User: A tyrosine, flanked by acidic and nonpolar residues, marks a helical site on a TetR family transcriptional regulator from Bacillales. How does this 69-residue minibinder sit there?

Target: MSSEDIKIDPRIKRTKKMFKQALISLIREDSDQTKLTVQRIADRAELNRATFYLHYDGIDDLMEQMIEEILDEMYQTITIDAIKNSSSHSPSYPALTSFLEHFYQNAGLYHVMLENKAFHDRVFGMLLDIITLWGEERKIKGRPFHVLNEVIASSTLGIVTWWLKERTPYSPNYMAHQITLLVNGEK

Starting binder: QSFLQLYLRHLARKVFRRFQRRRRRFDGSSSGRPSAEAEAELQSTLDELRAQFGEEAVRRFLEIFRRLQ

Folding the sequences together gives this model.
Amino acid sequence: MSSEDIKIDPRIKRTKKMFKQALISLIREDSDQTKLTVQRIADRAELNRATFYLHYDGIDDLMEQMIEEILDEMYQTITIDAIKNSSSHSPSYPALTSFLEHFYQNAGLYHVMLENKAFHDRVFGMLLDIITLWGEERKIKGRPFHVLNEVIASSTLGIVTWWLKERTPYSPNYMAHQITLLVNGEK
Amino acid sequence: QSFLQLYLRHLARKVFRRFQRRRRRFDGSSSGRPSAEAEAELQSTLDELRAQFGEEAVRRFLEIFRRLQ
Repeated sequence: MSSEDIKIDPRIKRTKKMFKQALISLIREDSDQTKLTVQRIADRAELNRATFYLHYDGIDDLMEQMIEEILDEMYQTITIDAIKNSSSHSPSYPALTSFLEHFYQNAGLYHVMLENKAFHDRVFGMLLDIITLWGEERKIKGRPFHVLNEVIASSTLGIVTWWLKERTPYSPNYMAHQITLLVNGEK
Repeated sequence: QSFLQLYLRHLARKVFRRFQRRRRRFDGSSSGRPSAEAEAELQSTLDELRAQFGEEAVRRFLEIFRRLQ
């Protein structure tokens, strides 16, 4: 059996990229995602509807795959940053700056994307995972959180949502510091 | 528990969902086989993990992926 037996056809990869970029373009133009149609997406991508259905079951399928790729990138970035900054002694929210910088670089898109329930819930789950890891570290060091992990995760997502809606008036680093102060108290 | 473990779990769940996609047939029988696209996604994920995080990350990913099945 050859190691080359299973590879993604480059034409398929390029076609999927065109549909995803078309979806992003339409979402940035009009945040009302209920107006999306396969025809509009195909027209924007300069492809036909038949080609769309070769790759996707519908708009929800395309959206889900796009959300998964965004989450892939977010997890990857945070993981690489955590490895590079392998100090578990940091008093700050360990992945928070990296998380905020990711949102900052594409704030307009993510502001609209957070209105999508699936994306919102997946980002919440990611935050809850991060906070759970940090909470375990804090327990080991004798400094457990004083509130539920869910409260911290929900509050953080609310703050990020506000920050994006206001068109990011403060830097990611400043916001990370503010959120960290809230979680740790006034230190 | 580590950020790498969270990332591996996320990736394993994603690939697993791709393997389960469109598995139900109309008559209730299972095709059972992943699509060529799903298999290519798995291989691409393994290749990227190996390149970025090494062979141990690949082994941990496969362990998580196996448990999902």

Advisor: Every structure here, like every gain, loss or tie, is a computational estimate rather than a measurement. The binder's first helix crosses that tyrosine, target Y75. Binder F3 lies among mostly nonpolar side chains, Y7 and H10 meet the tyrosine, and K14, R17 and R18 face target E68 and D72.

User: Is S31→N an upgrade or a downgrade for binding?

Advisor: Neither; it is a predicted sideways move. Neither side chain at this binder loop position keeps contact with the target. The starting binder remains the parent sequence, which changes only when a design improves on it.

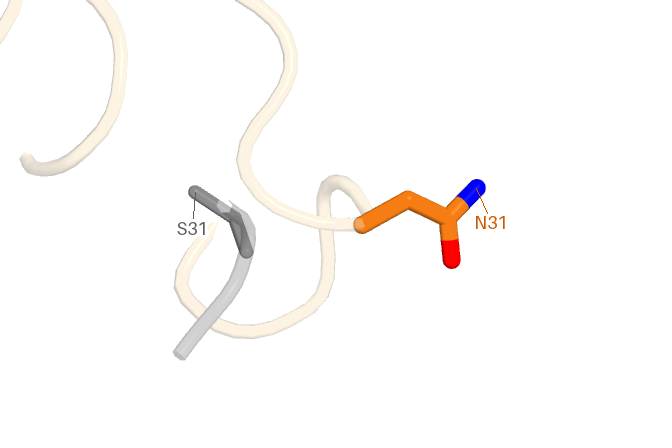
S31→N, with the old side chain gray and the new one orange; target residues, blue in other close-ups, are too distant to appear. These views use one predicted model apiece and draw its polar contacts as dashes; some don't hold up in repeat predictions, and the text doesn't count them.

User: True or false: F3→L/L6→F changes how well the binder holds the target.

Advisor: True; predicted binding is far weaker. Binder F3 touches target I78, T79, A82, A95, I130 and L133, whereas leucine reaches only A82 and I83 and loses the backbone hydrogen bond to T79. Binder F6 gains packing, but the pose shifts and second-helix contacts break. Either replacement could be responsible.

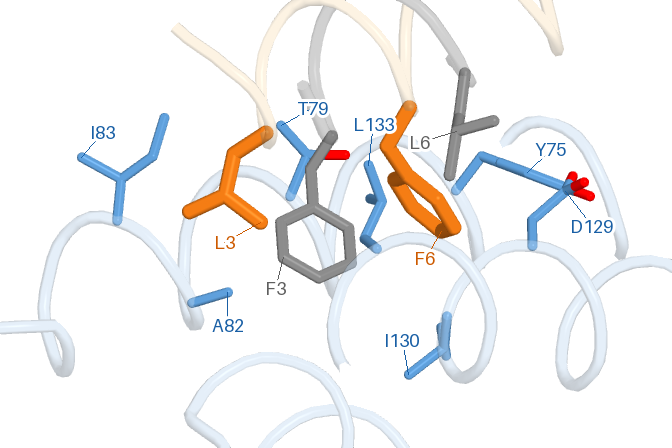
F3→L/L6→F beside target Y75, T79, A82, I83 and L133.

User: How does R21→Q alter the interaction?

Advisor: Its computed strength is essentially unaltered. This binder loop residue trades a salt bridge with target D61 for a hydrogen bond, suggesting that a neutral polar partner suffices.

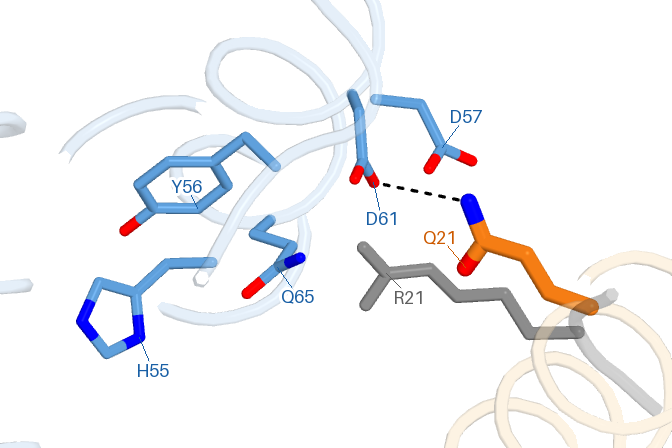
R21→Q near target D57, D61 and Q65.

User: Were the binder to carry E48→T, how would it fare?

Advisor: On par with the parent sequence, by prediction. The glutamate, on the binder's second helix, has no lasting target partner, and threonine only grazes target Q76.

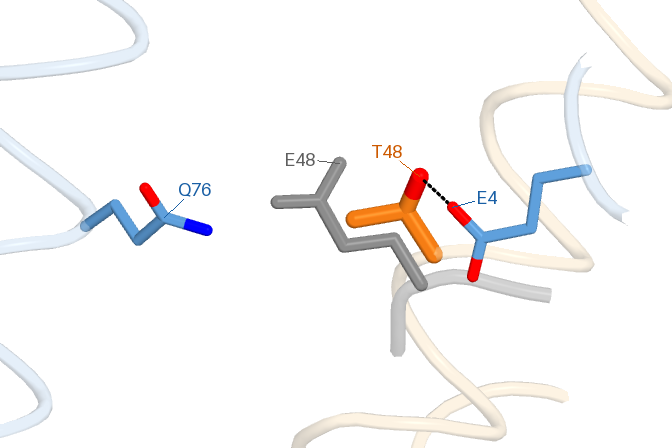
E48→T with target E4 and Q76.

User: With F3→H/Y7→F, would the complex be more or less stable?

Advisor: Less stable, as modelled. Binder H3 keeps target A82 and A95 but leaves I78, T79, I130 and L133 for Y93 and P94 as the pose moves. Binder F7 retains the tyrosine's packing partners. That suggests polar histidine suits the nonpolar patch poorly, though this design cannot separate the replacements.

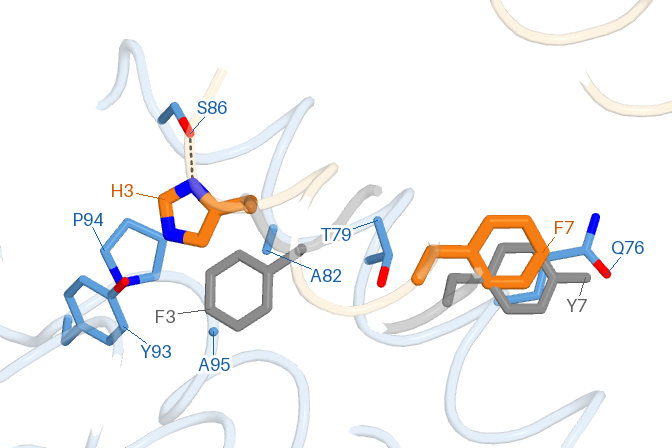
F3→H/Y7→F among target Q76, T79, A82, Y93 and P94.

User: What is the net effect of L6→M?

Advisor: No appreciable effect is predicted. This first-helix position stays against target D129 and exchanges L133 for Y75, apparently an even trade.

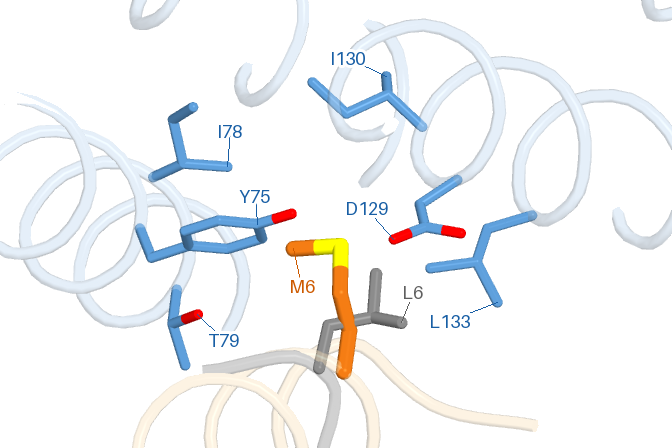
L6→M beside target Y75, D129 and L133.

User: Is H10→K/E39→N an upgrade or a downgrade?

Advisor: A large predicted downgrade. Binder H10 rests against target L71, D72 and Y75 and hydrogen-bonds to D72; lysine keeps only Y75, despite the acids nearby. The pose shifts, and binder K14 loses packing too. Binder position 39 gives up just a faint touch on target I6, so losing the ring is the likelier cause, though unproven.

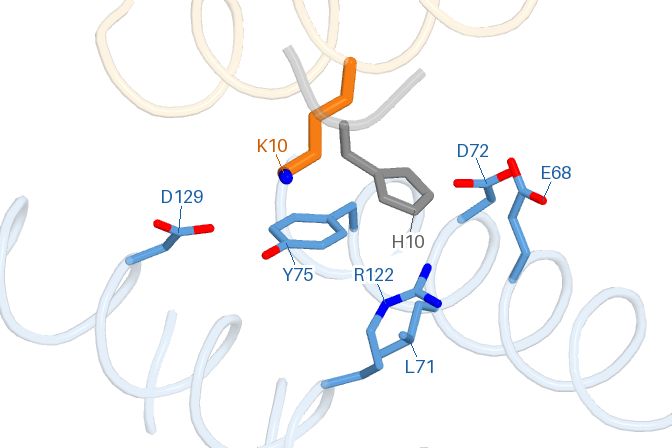
H10→K near target E68, L71, D72 and Y75.

User: True or false: L4→K/E39→M changes how well the binder holds the target.

Advisor: True; it is expected to bind less well. Binder L4 lies against target T79, which lysine hardly reaches, and M39 has no stable contact. Lost nonpolar packing at position 4 is a plausible explanation, but neither replacement is tested alone.

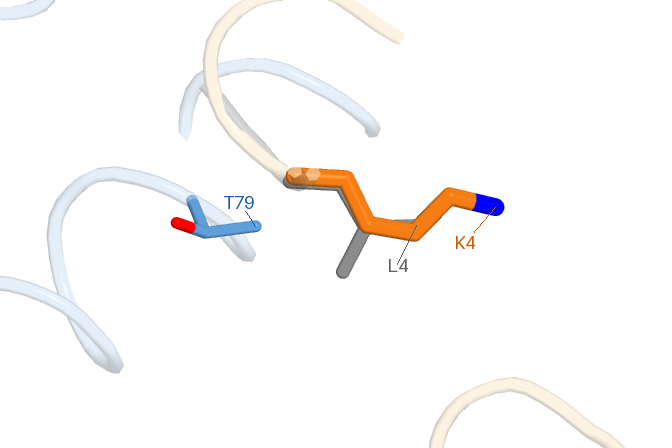
L4→K beside target T79.

User: How does F3→M alter the interaction?

Advisor: The predicted interaction is enhanced, and this design becomes the parent sequence. Methionine keeps most of phenylalanine's partners and the backbone hydrogen bond to target T79, while exchanging I130 for Y75. Binder R9 also gains a salt bridge with target D129. A long, flexible, nonpolar chain may fit this patch better than a rigid ring or the shorter leucine.

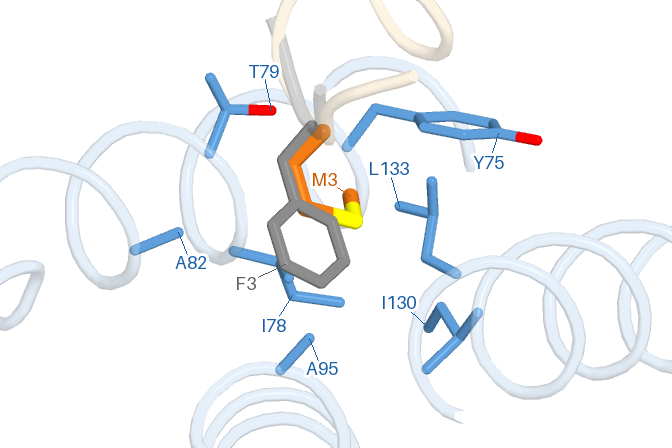
F3→M among target Y75, I78, T79, A82, A95, I130 and L133.

User: How would a binder carrying S2→Y fare?

Advisor: Far worse than the parent sequence, by prediction. Just before the first helix, serine only brushes target L133, while tyrosine settles against it. Meanwhile binder M3 loses target I78 and L133, and binder L4 loses target T79. The bulky ring may displace its neighbours from more useful contacts.

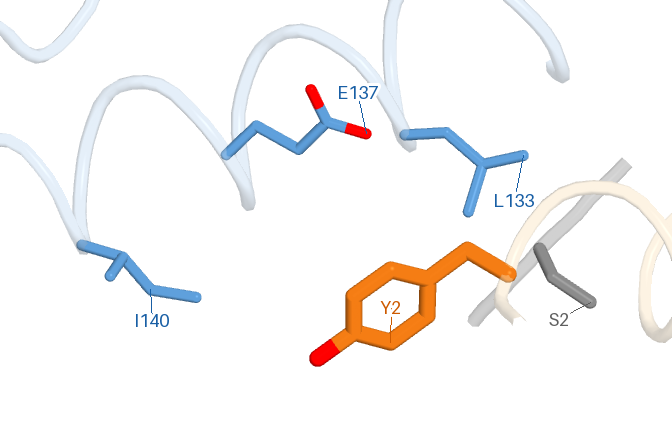
S2→Y near target L133, E137 and I140.

User: Would L4→I make the complex more or less stable?

Advisor: Less stable, in the prediction. Isoleucine contacts target I83 instead of T79, and binder M3 loses target L133. Both side chains are nonpolar and equal in size, so shape probably matters: isoleucine branches closer to the backbone.

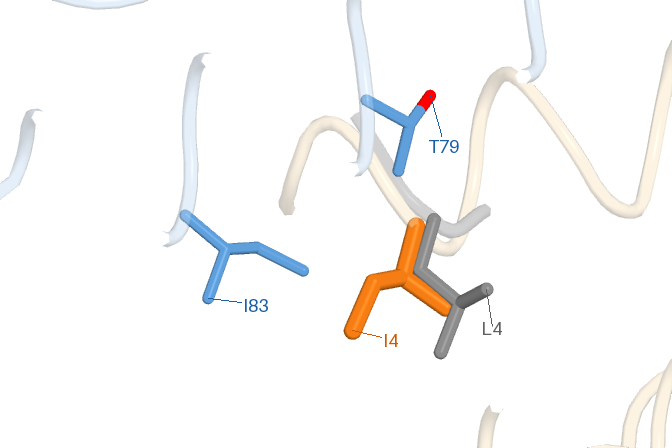
L4→I with target T79 and I83.

User: What is the net effect of H10→F/E48→R?

Advisor: A large net gain in predicted binding, making this the parent sequence, with M3 retained. Binder F10 gives up histidine's hydrogen bond but keeps target L71, D72 and Y75 and adds E68. Binder R48 forms a salt bridge with target D72, where glutamate had no partner, and binder Y7 gains a hydrogen bond to the same aspartate. The ring may improve packing while those two satisfy the acid, but neither replacement can take sole credit.

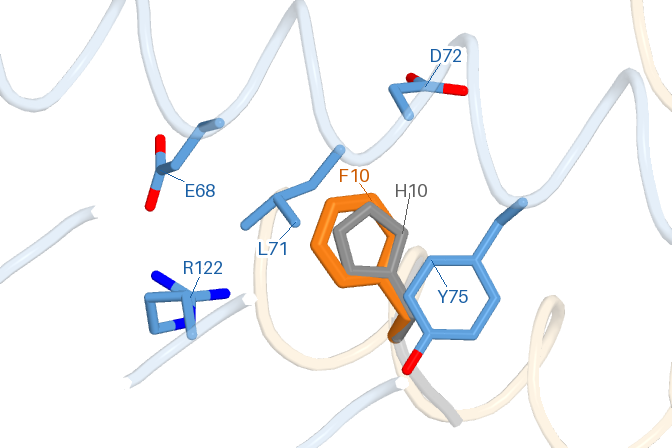
H10→F beside target E68, L71, D72 and Y75.

User: Is R33→L an upgrade or a downgrade?

Advisor: Neither, as computed. This binder loop position has no persistent target contact before or after. Binder Q52 loses its hydrogen bond to target Q76 at no evident cost.

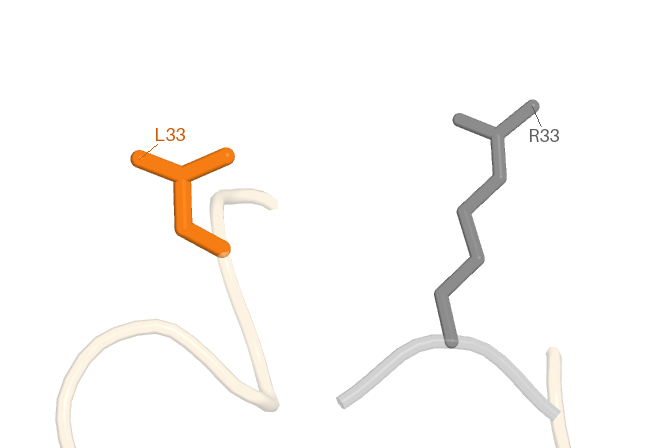
R33→L, with the old binder laid onto the new pose and no target residue near enough to draw.

User: True or false: Q52→E changes how well the binder holds the target.

Advisor: False; it is predicted to bind about as well. This second-helix residue leaves target Q76 and leans on I80, again suggesting that the hydrogen bond is dispensable.

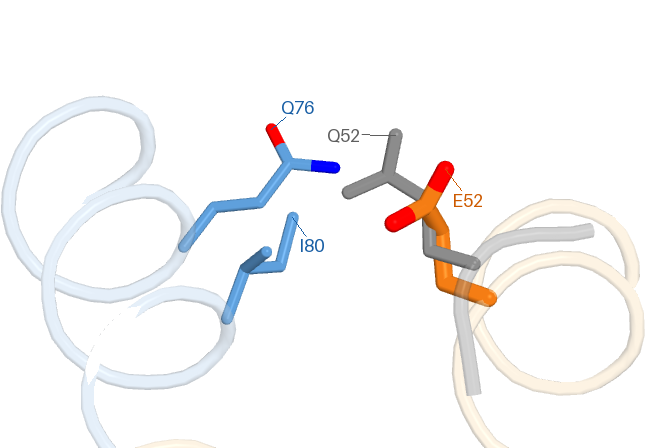
Q52→E with target Q76 and I80.

User: How does F10→L alter the interaction?

Advisor: The predicted interaction is greatly diminished. No reliable pose emerges, so leucine's contacts cannot explain the result. It may simply lack the broad, flat face that phenylalanine presents to target E68, L71, D72 and Y75.

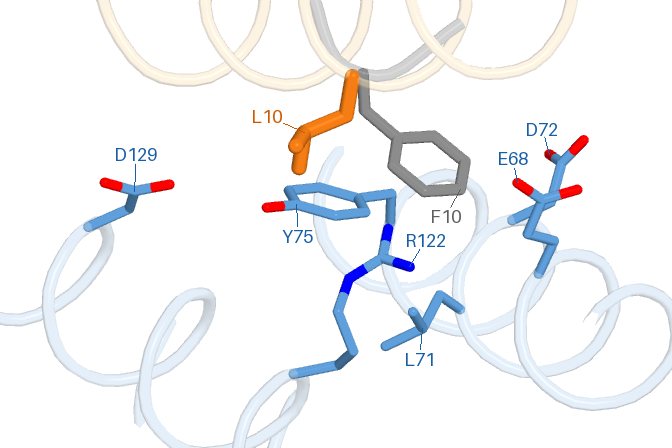
F10→L laid onto the earlier design's pose, near target E68, L71, D72 and Y75.

User: Were the binder to carry S44→E/I64→E, how would it fare?

Advisor: About level with the parent sequence, by prediction. Unlike serine, binder E44 touches target I8 and forms a salt bridge with K13, while position 64, on the binder's third helix, stays out of contact. The added contacts bring no clear benefit in this pairing.

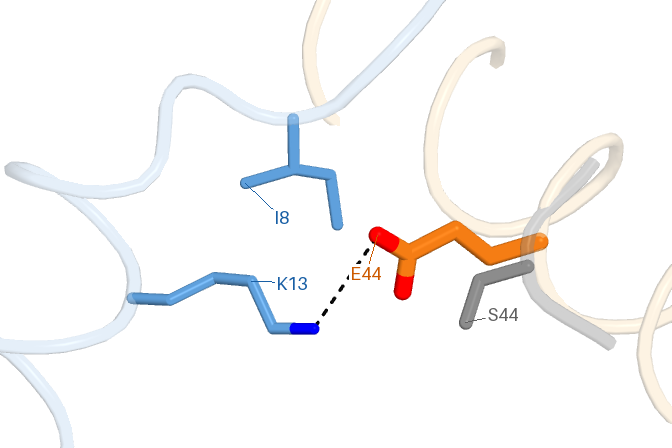
S44→E beside target I8 and K13.

User: Would Y7→H make the complex more or less stable?

Advisor: Far less stable, as modelled. Binder Y7 hydrogen-bonds to target D72 and lies against Y75 and Q76. Histidine instead hydrogen-bonds to target T79 and touches I80 and I83, in a shifted pose where binder M3 loses target I78 and T79. The smaller ring may be unable to hold the helix in place.

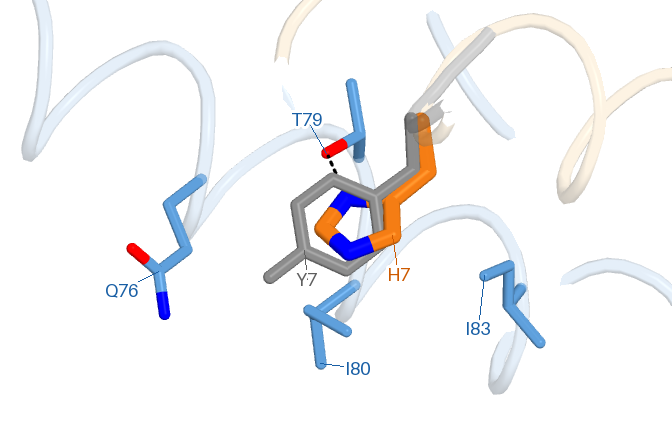
Y7→H, with the old binder laid onto the new pose, near target Q76, T79, I80 and I83.

User: Which design comes out best overall?

Advisor: The one carrying F3→M/H10→F/E48→R, with a confidently modelled interface and far better predicted binding than the start.

Its sequence: QSMLQLYLRFLARKVFRRFQRRRRRFDGSSSGRPSAEAEAELQSTLDRLRAQFGEEAVRRFLEIFRRLQ

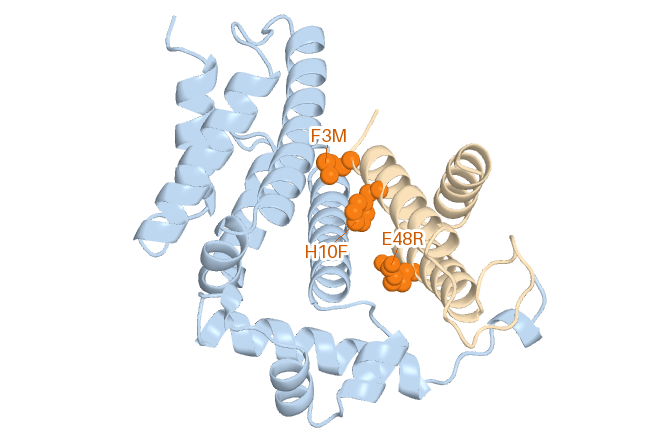
The final complex, with the target pale blue, the binder pale orange and the F3→M/H10→F/E48→R side chains as orange spheres.

User: What does this target want from a binder?

Advisor: The predictions favor an interface carried by the binder's first helix. Methionine suits position 3, against the patch around target I78, A82 and L133, and leucine suits position 4, against target T79. Aromatic rings at binder positions 7 and 10 cover target Y75, with tyrosine at 7 also bonding to target D72. Phenylalanine at 10 is favored together with arginine at 48. Binder K14, R17 and R18 pair with target acids, and binder F53 covers target T79, I80 and I83, although no replacement tests those four.

The predictions disfavor a bulky ring at binder position 2, isoleucine at 4, histidine at 7 and leucine at 10. Less certainly, since they come in pairs, they also disfavor leucine or histidine at 3 and lysine at 4 or 10. The replacements tried at 21, 31, 33, 44, 52 and 64 change little. Above all, they favor keeping the first helix seated, since new contacts tend not to pay when its packing is disturbed.